# Side-chain swaps in a nanobody against acylphosphatase

The target is an acylphosphatase from a Cloacimonadota bacterium. The site is a mostly helical surface where hydrophobic side chains lie among charged and polar ones.

Target sequence: MAVWELTVTGRVQGVGFRWFVKRLALGMEVTGWVRNMPDSSVLVLAQAQEDVLNVFVSLMRLGNSRASVAKIDISPLDDSKDYYDFEIRK

Starting nanobody: QVQLVESGGGLVQAGGSLRLSCAASGSIASAKTLGWYRQAPGKQRELVAAITSLGLTVYADSVKGRFTLSRDNAKNTVYLQMNSLKPEDTAVYYCNVLRSTSYWGQGTQVTVSS

Here is the predicted structure of the unmutated complex.
């Protein structure tokens, strides 16, 4: 199990992107959360095995029909806490 | 519990085509992201392609443009259309849910002769 902090840059706010991310996560048992950031990026905290996280990132890059993902920065974190659901945060 | 049965493998000449099927039992499979993996002798199992419940697909670079993954939710079945096959595609192909699991089926053998 690994925990990655993902910073998603592009046209990713106001286009249903957080709901898209939550639907992806639930379909592959990724836990954590997603939120909009003041700098127009989206921040995702994702917990799963690394091979699952790699696919999750690849799917996020595709975006939904209204989003345009320019970049995803990956920051692995220390796995000191377990997440049991996937939530959208304000 | 999801049970997955692979079929459609065989022997084909390079440049040829095969279509693999992954039949899932149970309604849970329709909500899950499913993946095709392959393992050649002496190599680690690798992800080939994955498809979400919404039909979004991702592919390994080695198969992009040649393989197409599709999903028939009414039949609980995922199809991997493999075109322009190369000897390097020779492997046992497995389908599985994209989550942490150590359980694998028997797979289906694909052999591409030159």
């Amino acid at each position: 199990m690994a925990v990655w902090e993902l910073t998603v840059t592009g046209r990713v706010q106001g286009v249903g992107f957080r709901w898209f991310v939550k639907r992806l996560a639930l379909g592959m048992e990724v836990t954590g959360w997603v939120r909009n950031m003041p700098d127009s990026s989206v921040l995702v905290l994702a917990q799963a095995q690394e091979d699952v996280l790699n696919v999750f990132v690849s799917l996020m890059r595709l975006g939904n029909s209204r989003a345009s993902v320019a970049k995803i920065d990956i920051s692995p974190l220390d796995d000191s806490k377990d997440y049991y659901d996937f939530e959208i945060r304000k | 519990q999801v049970q997955l049965v692979e079929s459609g493998g065989g022997l084909v000449q390079a440049g040829g085509s095969l279509r693999l099927s992954c039949a899932a039992s149970g309604s849970i499979a329709s909500a899950k992201t499913l993946g095709w993996y392959r393992q050649a002798p002496g190599k680690q199992r690798e992800l080939v392609a994955a498809i979400t419940s919404l039909g979004l697909t991702v592919y390994a670079d080695s198969v992009k443009g040649r393989f197409t993954l599709s999903r028939d939710n009414a039949k609980n079945t995922v199809y991997l259309q493999m075109n322009s096959l190369k000897p390097e595609d020779t492997a046992v192909y497995y389908c599985n849910v994209l989550r942490s699991t150590s359980y694998w089926g028997q797979g289906t053998q694909v052999t591409v002769s030159s």

Numbering runs sequentially along each chain, with no antibody scheme. Every swap is made in the binder, and each variant is compared with the parent sequence, the best design so far. All structures here, like every gain, loss or tie, are estimated by computation and have not been measured.

## The binding loops across the site

What does lysine in place of Leu56 do in CDR2?

Result: The modelled interaction gets much stronger, and this becomes the parent sequence. Leucine lay against the target's Phe20; lysine reaches both Phe20 and Arg23, despite sharing the arginine's charge. Binder Lys32 and Thr33 also gain packing with target Met28, and Lys32 with Val52, so the benefit may come from a broader resettling.

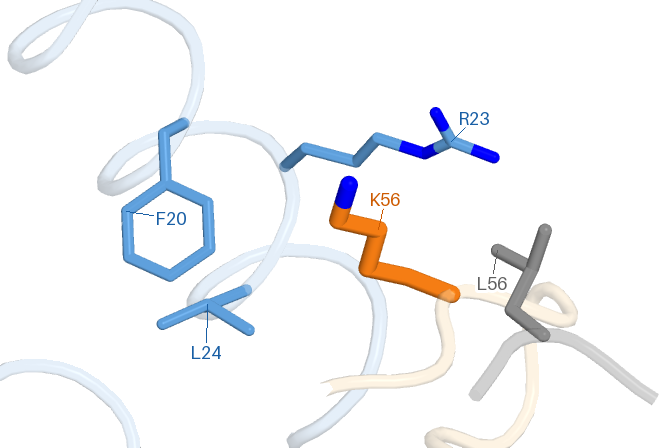
Lysine (orange) in place of Leu56 (gray, old binder laid onto the new pose), with target Phe20, Arg23 and Leu24 in blue. These views use one predicted model apiece and draw its polar contacts as dashes; only those that persist from model to model count as bonds in the text.

What follows from glycine in place of Ser53 and asparagine in place of Ser100?

Result: A much weaker interaction is predicted, with no reliable pose. Ser53 had hydrogen-bonded to the backbone of target Gly27, while Ser100 only brushed the target's Gln49, Asp51 and Val52. Glycine removes a hydroxyl and may loosen the loop, but either swap could be responsible.

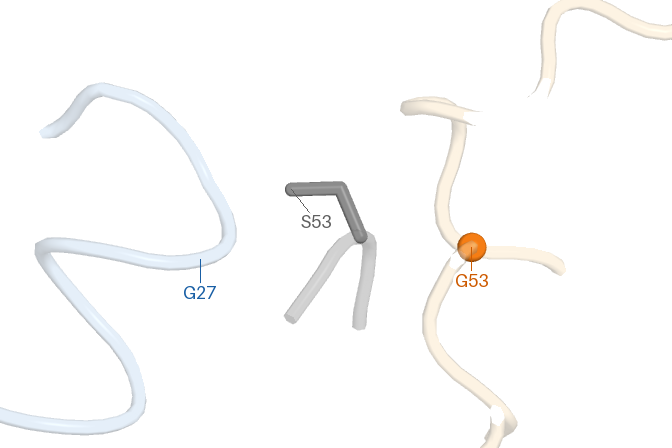
Glycine in place of Ser53 near target Gly27, with the variant laid onto the earlier pose.

Suppose those two swaps come with alanine in place of Leu34?

Result: The modelled interaction grows stronger, and all three swaps carry forward. Gly53 keeps the backbone-to-backbone hydrogen bond with target Gly27, and Asn100 rests against target Gln49. Only Ala34 separates this variant from the previous one, yet neither it nor leucine steadily touches the target. Its effect is presumably indirect, perhaps through how the loops sit.

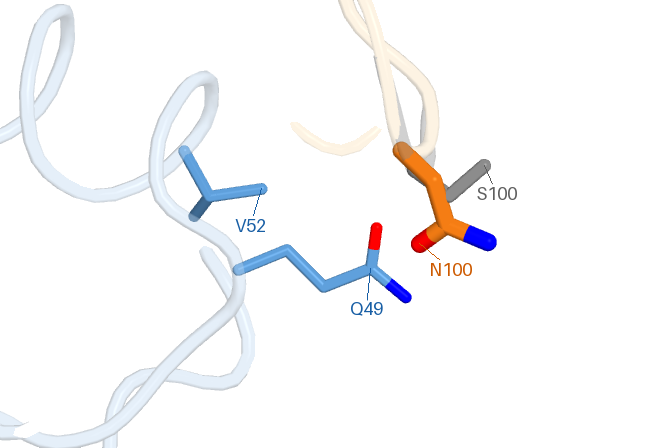
Asparagine in place of Ser100, with target Gln49 and Val52.

## Around the target's Gly27 and Gln49

How does the binder fare with histidine in place of Thr52 and lysine in place of Thr101?

Result: The modelled interaction weakens sharply. Thr52 lay against target Gly27 and Met28; histidine trades Met28 for Leu24, and binder Lys56 loses target Phe20. Position 101 only grazes target Asp51 either way. The ring may displace CDR2, though it is not tested alone.

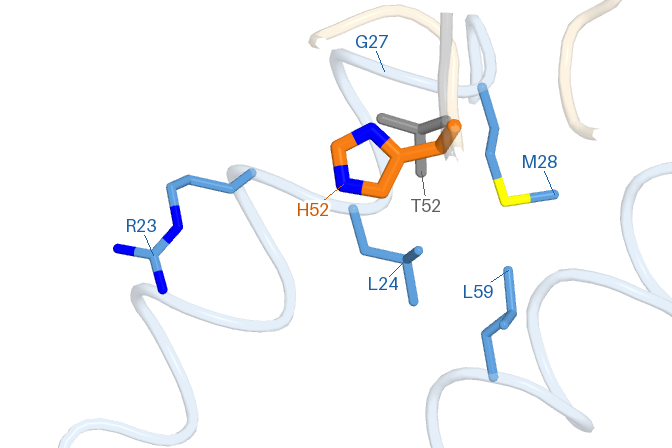
Histidine in place of Thr52, with target Arg23, Leu24, Gly27, Met28 and Leu59.

What about leucine in place of Gly53 and tyrosine in place of Asn100?

Result: This pair makes the modelled interaction far weaker. Leucine keeps the backbone bond to target Gly27 and adds packing there and on Glu29, while binder Lys32 stops packing on Glu29. Tyrosine meets target Gln49, as asparagine did. Leucine may crowd Lys32, but the contacts do not settle the cause.

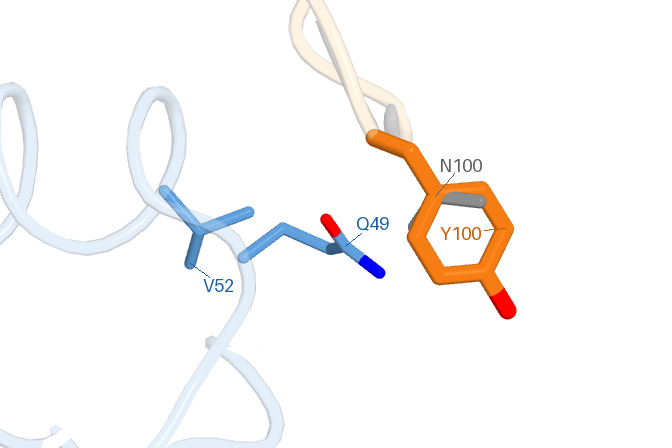
Tyrosine in place of Asn100, with target Gln49 and Val52.

What happens with proline in place of Gly53 alone?

Result: Predicted binding drops steeply, and no dependable pose emerges. Proline has no backbone NH and restricts the chain's shape, so it probably disrupts the backbone pairing that glycine made with target Gly27.

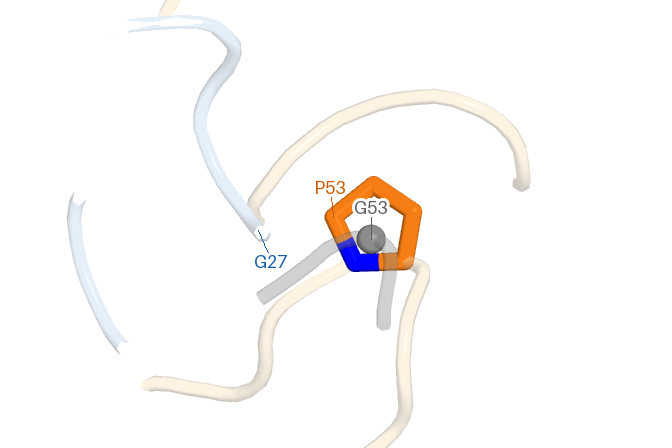
Proline in place of Gly53 near target Gly27, with the variant laid onto the earlier pose.

## CDR3 and the helix bearing the target's Val55

What comes of isoleucine in place of Val58, arginine in place of Leu98 and histidine in place of Ser102?

Result: The modelled interaction is much weaker, and the pose is uncertain. Val58 had packed against the target's Phe20, Leu59 and Leu62, and Leu98 against its Asp51, Val52 and Val55; Ser102 made only glancing contact. Putting a charge against two valines is a plausible cost, though no swap is isolated.

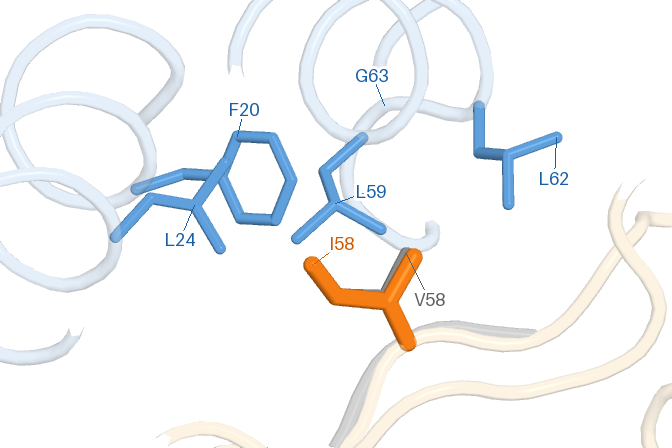
Isoleucine in place of Val58, laid onto the earlier pose, with target Phe20, Leu24, Leu59, Leu62 and Gly63.

And aspartate in place of Asn100, with isoleucine in place of Thr101?

Result: The modelled interaction stays about the same, so the parent sequence stands. Aspartate keeps the contact with target Gln49. Isoleucine packs on target Asp51, which threonine only grazed, and binder Ser102 gains a backbone hydrogen bond to it. Extra contacts need not bring a net gain.

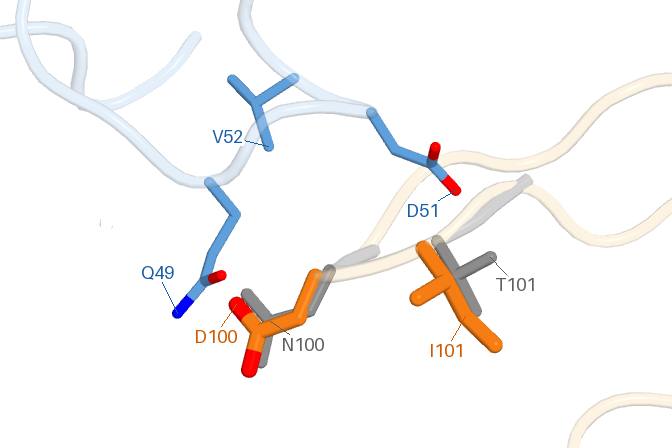
Aspartate in place of Asn100 and isoleucine in place of Thr101, with target Gln49, Asp51 and Val52.

Where do leucine in place of Lys56 and tyrosine in place of Leu98 lead?

Result: They lead to a far weaker modelled interaction. Leu56 adds target Leu24 to its Phe20 and Arg23 contacts, but Tyr98 loses target Val55. Binder Thr52 and Asn100 also lose their packing on target Met28 and Gln49, respectively. The ring may fit poorly where leucine sat.

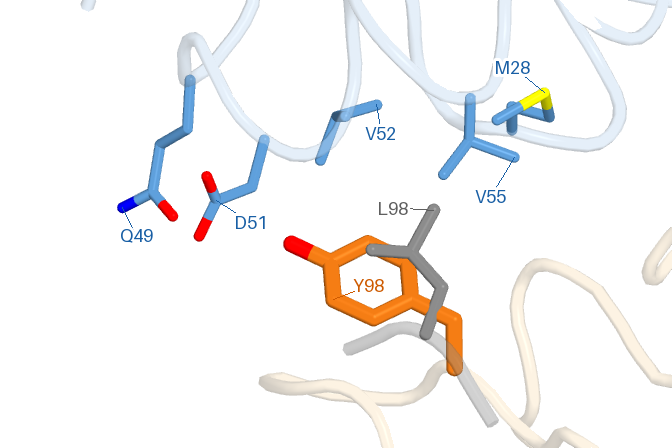
Tyrosine in place of Leu98, with target Met28, Gln49, Asp51, Val52 and Val55.

What does phenylalanine in place of Leu98 do by itself?

Result: The modelled interaction gets much weaker, leaving no trustworthy pose. Phenylalanine is hydrophobic too, so shape is the likelier issue. Leucine's smaller, branched side chain seems to suit target Val52 and Val55, consistent with the arginine and tyrosine variants.

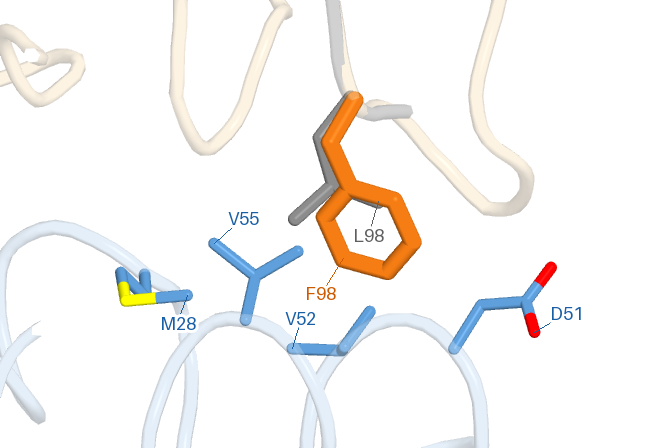
Phenylalanine in place of Leu98, laid onto the earlier pose, with target Met28, Asp51, Val52 and Val55.

## CDR1, CDR2 and the target's stretch from Phe20 to Glu29

What is the effect of threonine in place of Lys32 and arginine in place of Leu54?

Result: A large loss of interaction is computed, and the binder has no convincing pose. Lys32 had lain along target Met28, Glu29 and Val52, forming a salt bridge with Glu29, while Leu54 covered target Leu26 and Gly27. Threonine lacks lysine's reach and charge, and arginine brings charge to a nonpolar contact; either could matter.

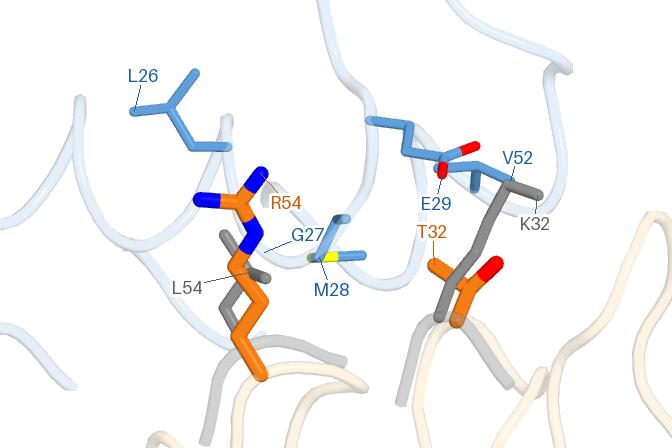
Threonine in place of Lys32 and arginine in place of Leu54, with target Leu26, Gly27, Met28, Glu29 and Val52.

How about alanine in place of Thr33 and leucine in place of Lys56?

Result: The modelled interaction strengthens, giving a new parent sequence. Alanine only skims target Met28, where threonine packed. Leu56 spans target Phe20, Arg23 and Leu24 without lysine's like-charge pairing with Arg23. Binder Ala50 gains target Leu59, although Lys32 loses its salt bridge.

Lysine beat leucine at 56 in the starting design, so the preference may depend on the surrounding residues, or Ala33 may supply the gain. Leucine's return also points toward Tyr98 as the liability in the earlier pair.

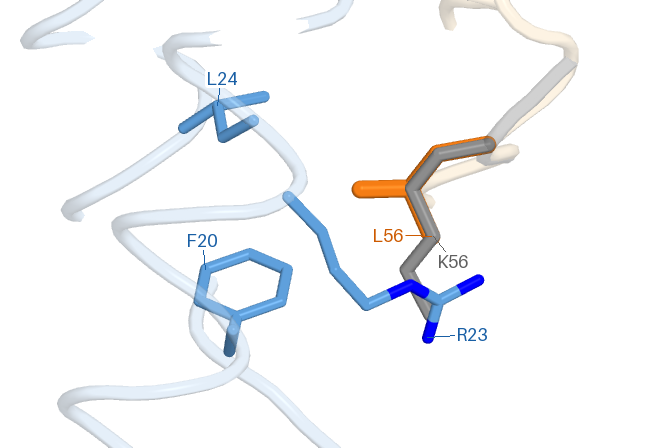
Leucine in place of Lys56, with target Phe20, Arg23 and Leu24.

What if CDR2 takes valine in place of Gly53, valine in place of Leu54 and arginine in place of Leu56?

Result: The modelled interaction becomes far weaker. Val53 touches target Gly27 without the backbone bond, Val54 loses steady contact, and Arg56 gives up leucine's packing while sitting near the like-charged target Arg23. Binder Ala50 and Thr52 lose packing too. The loop appears to come unseated, and the return of Lys32's salt bridge does not compensate.

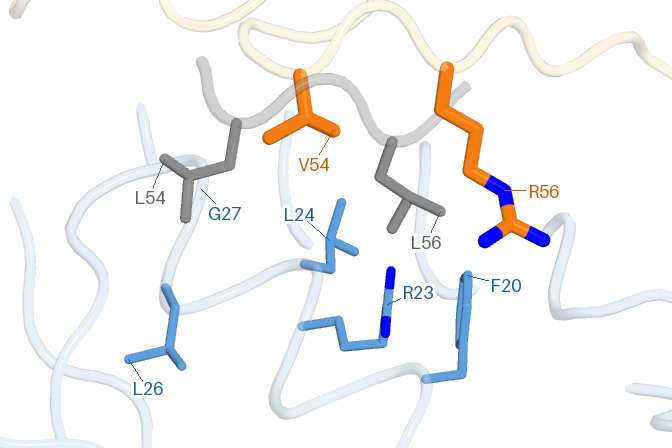
Arginine in place of Leu56 and valine in place of Leu54, with target Phe20, Arg23, Leu24, Leu26 and Gly27.

## Along CDR2 and across to CDR3

What does leucine in place of Tyr59 change?

Result: Predicted binding is essentially unchanged, and the swap is not kept. Both side chains make only passing contact with target Leu62, which suggests this position contributes little.

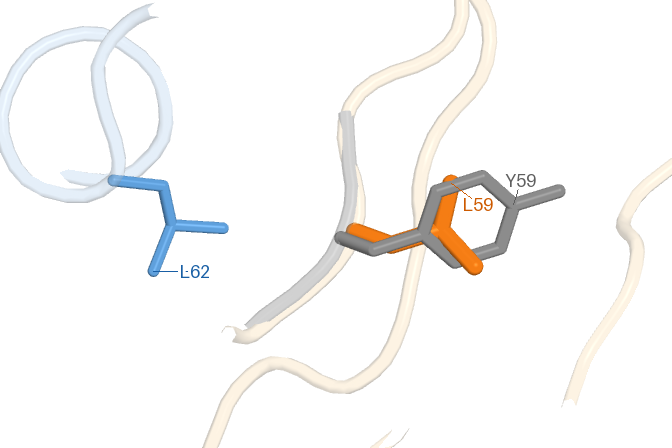
Leucine in place of Tyr59, with target Leu62.

What about methionine in place of Ala50 and glutamine in place of Leu56?

Result: The modelled interaction holds level, leaving the parent sequence in place. Methionine meets target Leu59, as alanine did. Glutamine loses target Phe20, keeps Arg23 and Leu24, and hydrogen-bonds to the Leu24 backbone, perhaps offsetting the lost packing.

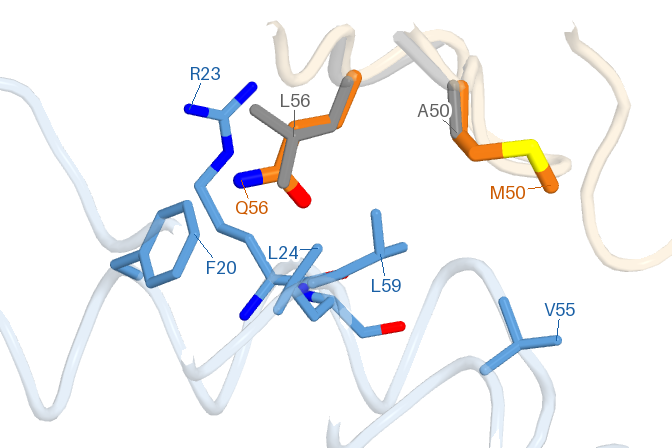
Glutamine in place of Leu56 and methionine in place of Ala50, with target Phe20, Arg23, Leu24, Val55 and Leu59.

How do lysine in place of Gly53, glycine in place of Tyr59 and threonine in place of Ser102 fare together?

Result: No clear change appears in the modelled interaction, and none is carried forward. Lys53 preserves the backbone bond to target Gly27 and adds a salt bridge with Glu29, so position 53 need not be tiny. Gly59 still grazes target Leu62, and Thr102 keeps the backbone hydrogen bond to target Asp51.

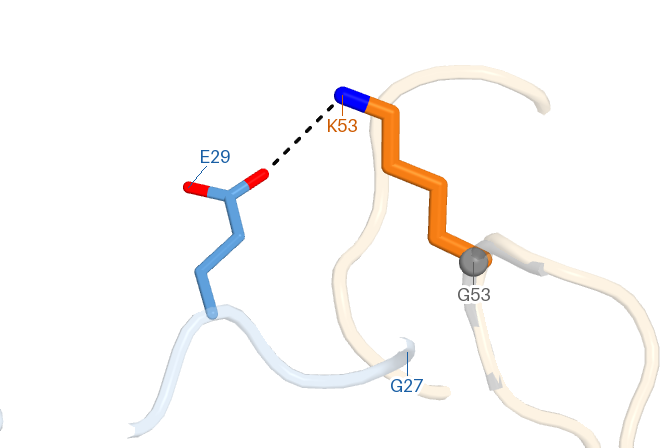
Lysine in place of Gly53, with target Gly27 and Glu29.

What does arginine in place of Ser102 do?

Result: The modelled interaction is about as strong as before, and serine stays. Arginine retains the backbone hydrogen bond to target Asp51 and adds packing on Val55. A bond made through the backbone may explain why serine, threonine and arginine are all tolerated.

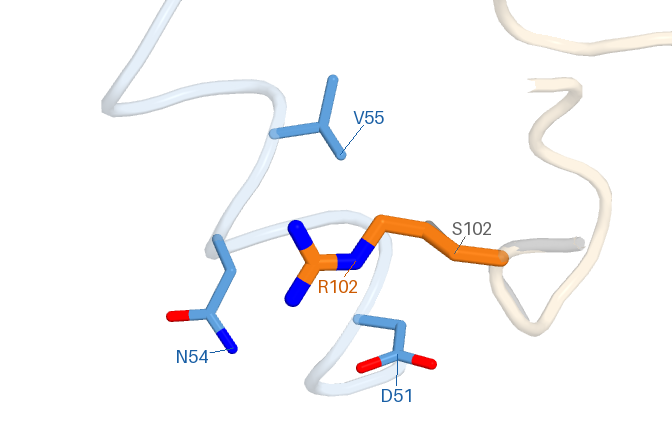
Arginine in place of Ser102, with target Asp51, Asn54 and Val55.

## What this target wants from a binder

The best design carries Ala33, Ala34, Gly53 and Asn100, with position 56 back at leucine. Its interface is confidently modelled, and its predicted interaction is far stronger than the starting design's.

Final nanobody: QVQLVESGGGLVQAGGSLRLSCAASGSIASAKAAGWYRQAPGKQRELVAAITGLGLTVYADSVKGRFTLSRDNAKNTVYLQMNSLKPEDTAVYYCNVLRNTSYWGQGTQVTVSS

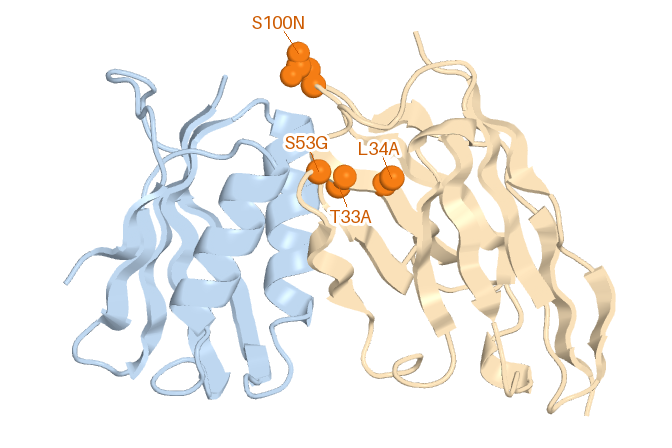
The final complex, with the target pale blue, the binder pale orange and side chains that differ from the start as orange spheres.

The predictions favor aliphatic side chains against the target's helices: binder Leu98 on Val52 and Val55, Leu54 on Leu26, Val58 on Phe20 and Leu62, and framework Leu47 on Leu59 and Leu62. They also favor a CDR2 that lies close to target Gly27, with compact Thr52 and a backbone hydrogen bond from position 53. Binder Lys32 lies along target Met28, Glu29 and Val52, though the best design does without its salt bridge.

Binder position 56 takes leucine, lysine or glutamine, depending on context, provided it packs near target Arg23. Positions 59 and 102 are permissive, and asparagine or aspartate at 100 can meet target Gln49. Small residues at 33 and 34 accompany the predicted gains, with the clearer evidence for Ala34.

The predictions argue most directly against proline at 53 and phenylalanine at 98. Tyrosine or arginine at 98, histidine at 52, and replacing Lys32 or Leu54 also look unfavorable, though these appear only alongside other swaps.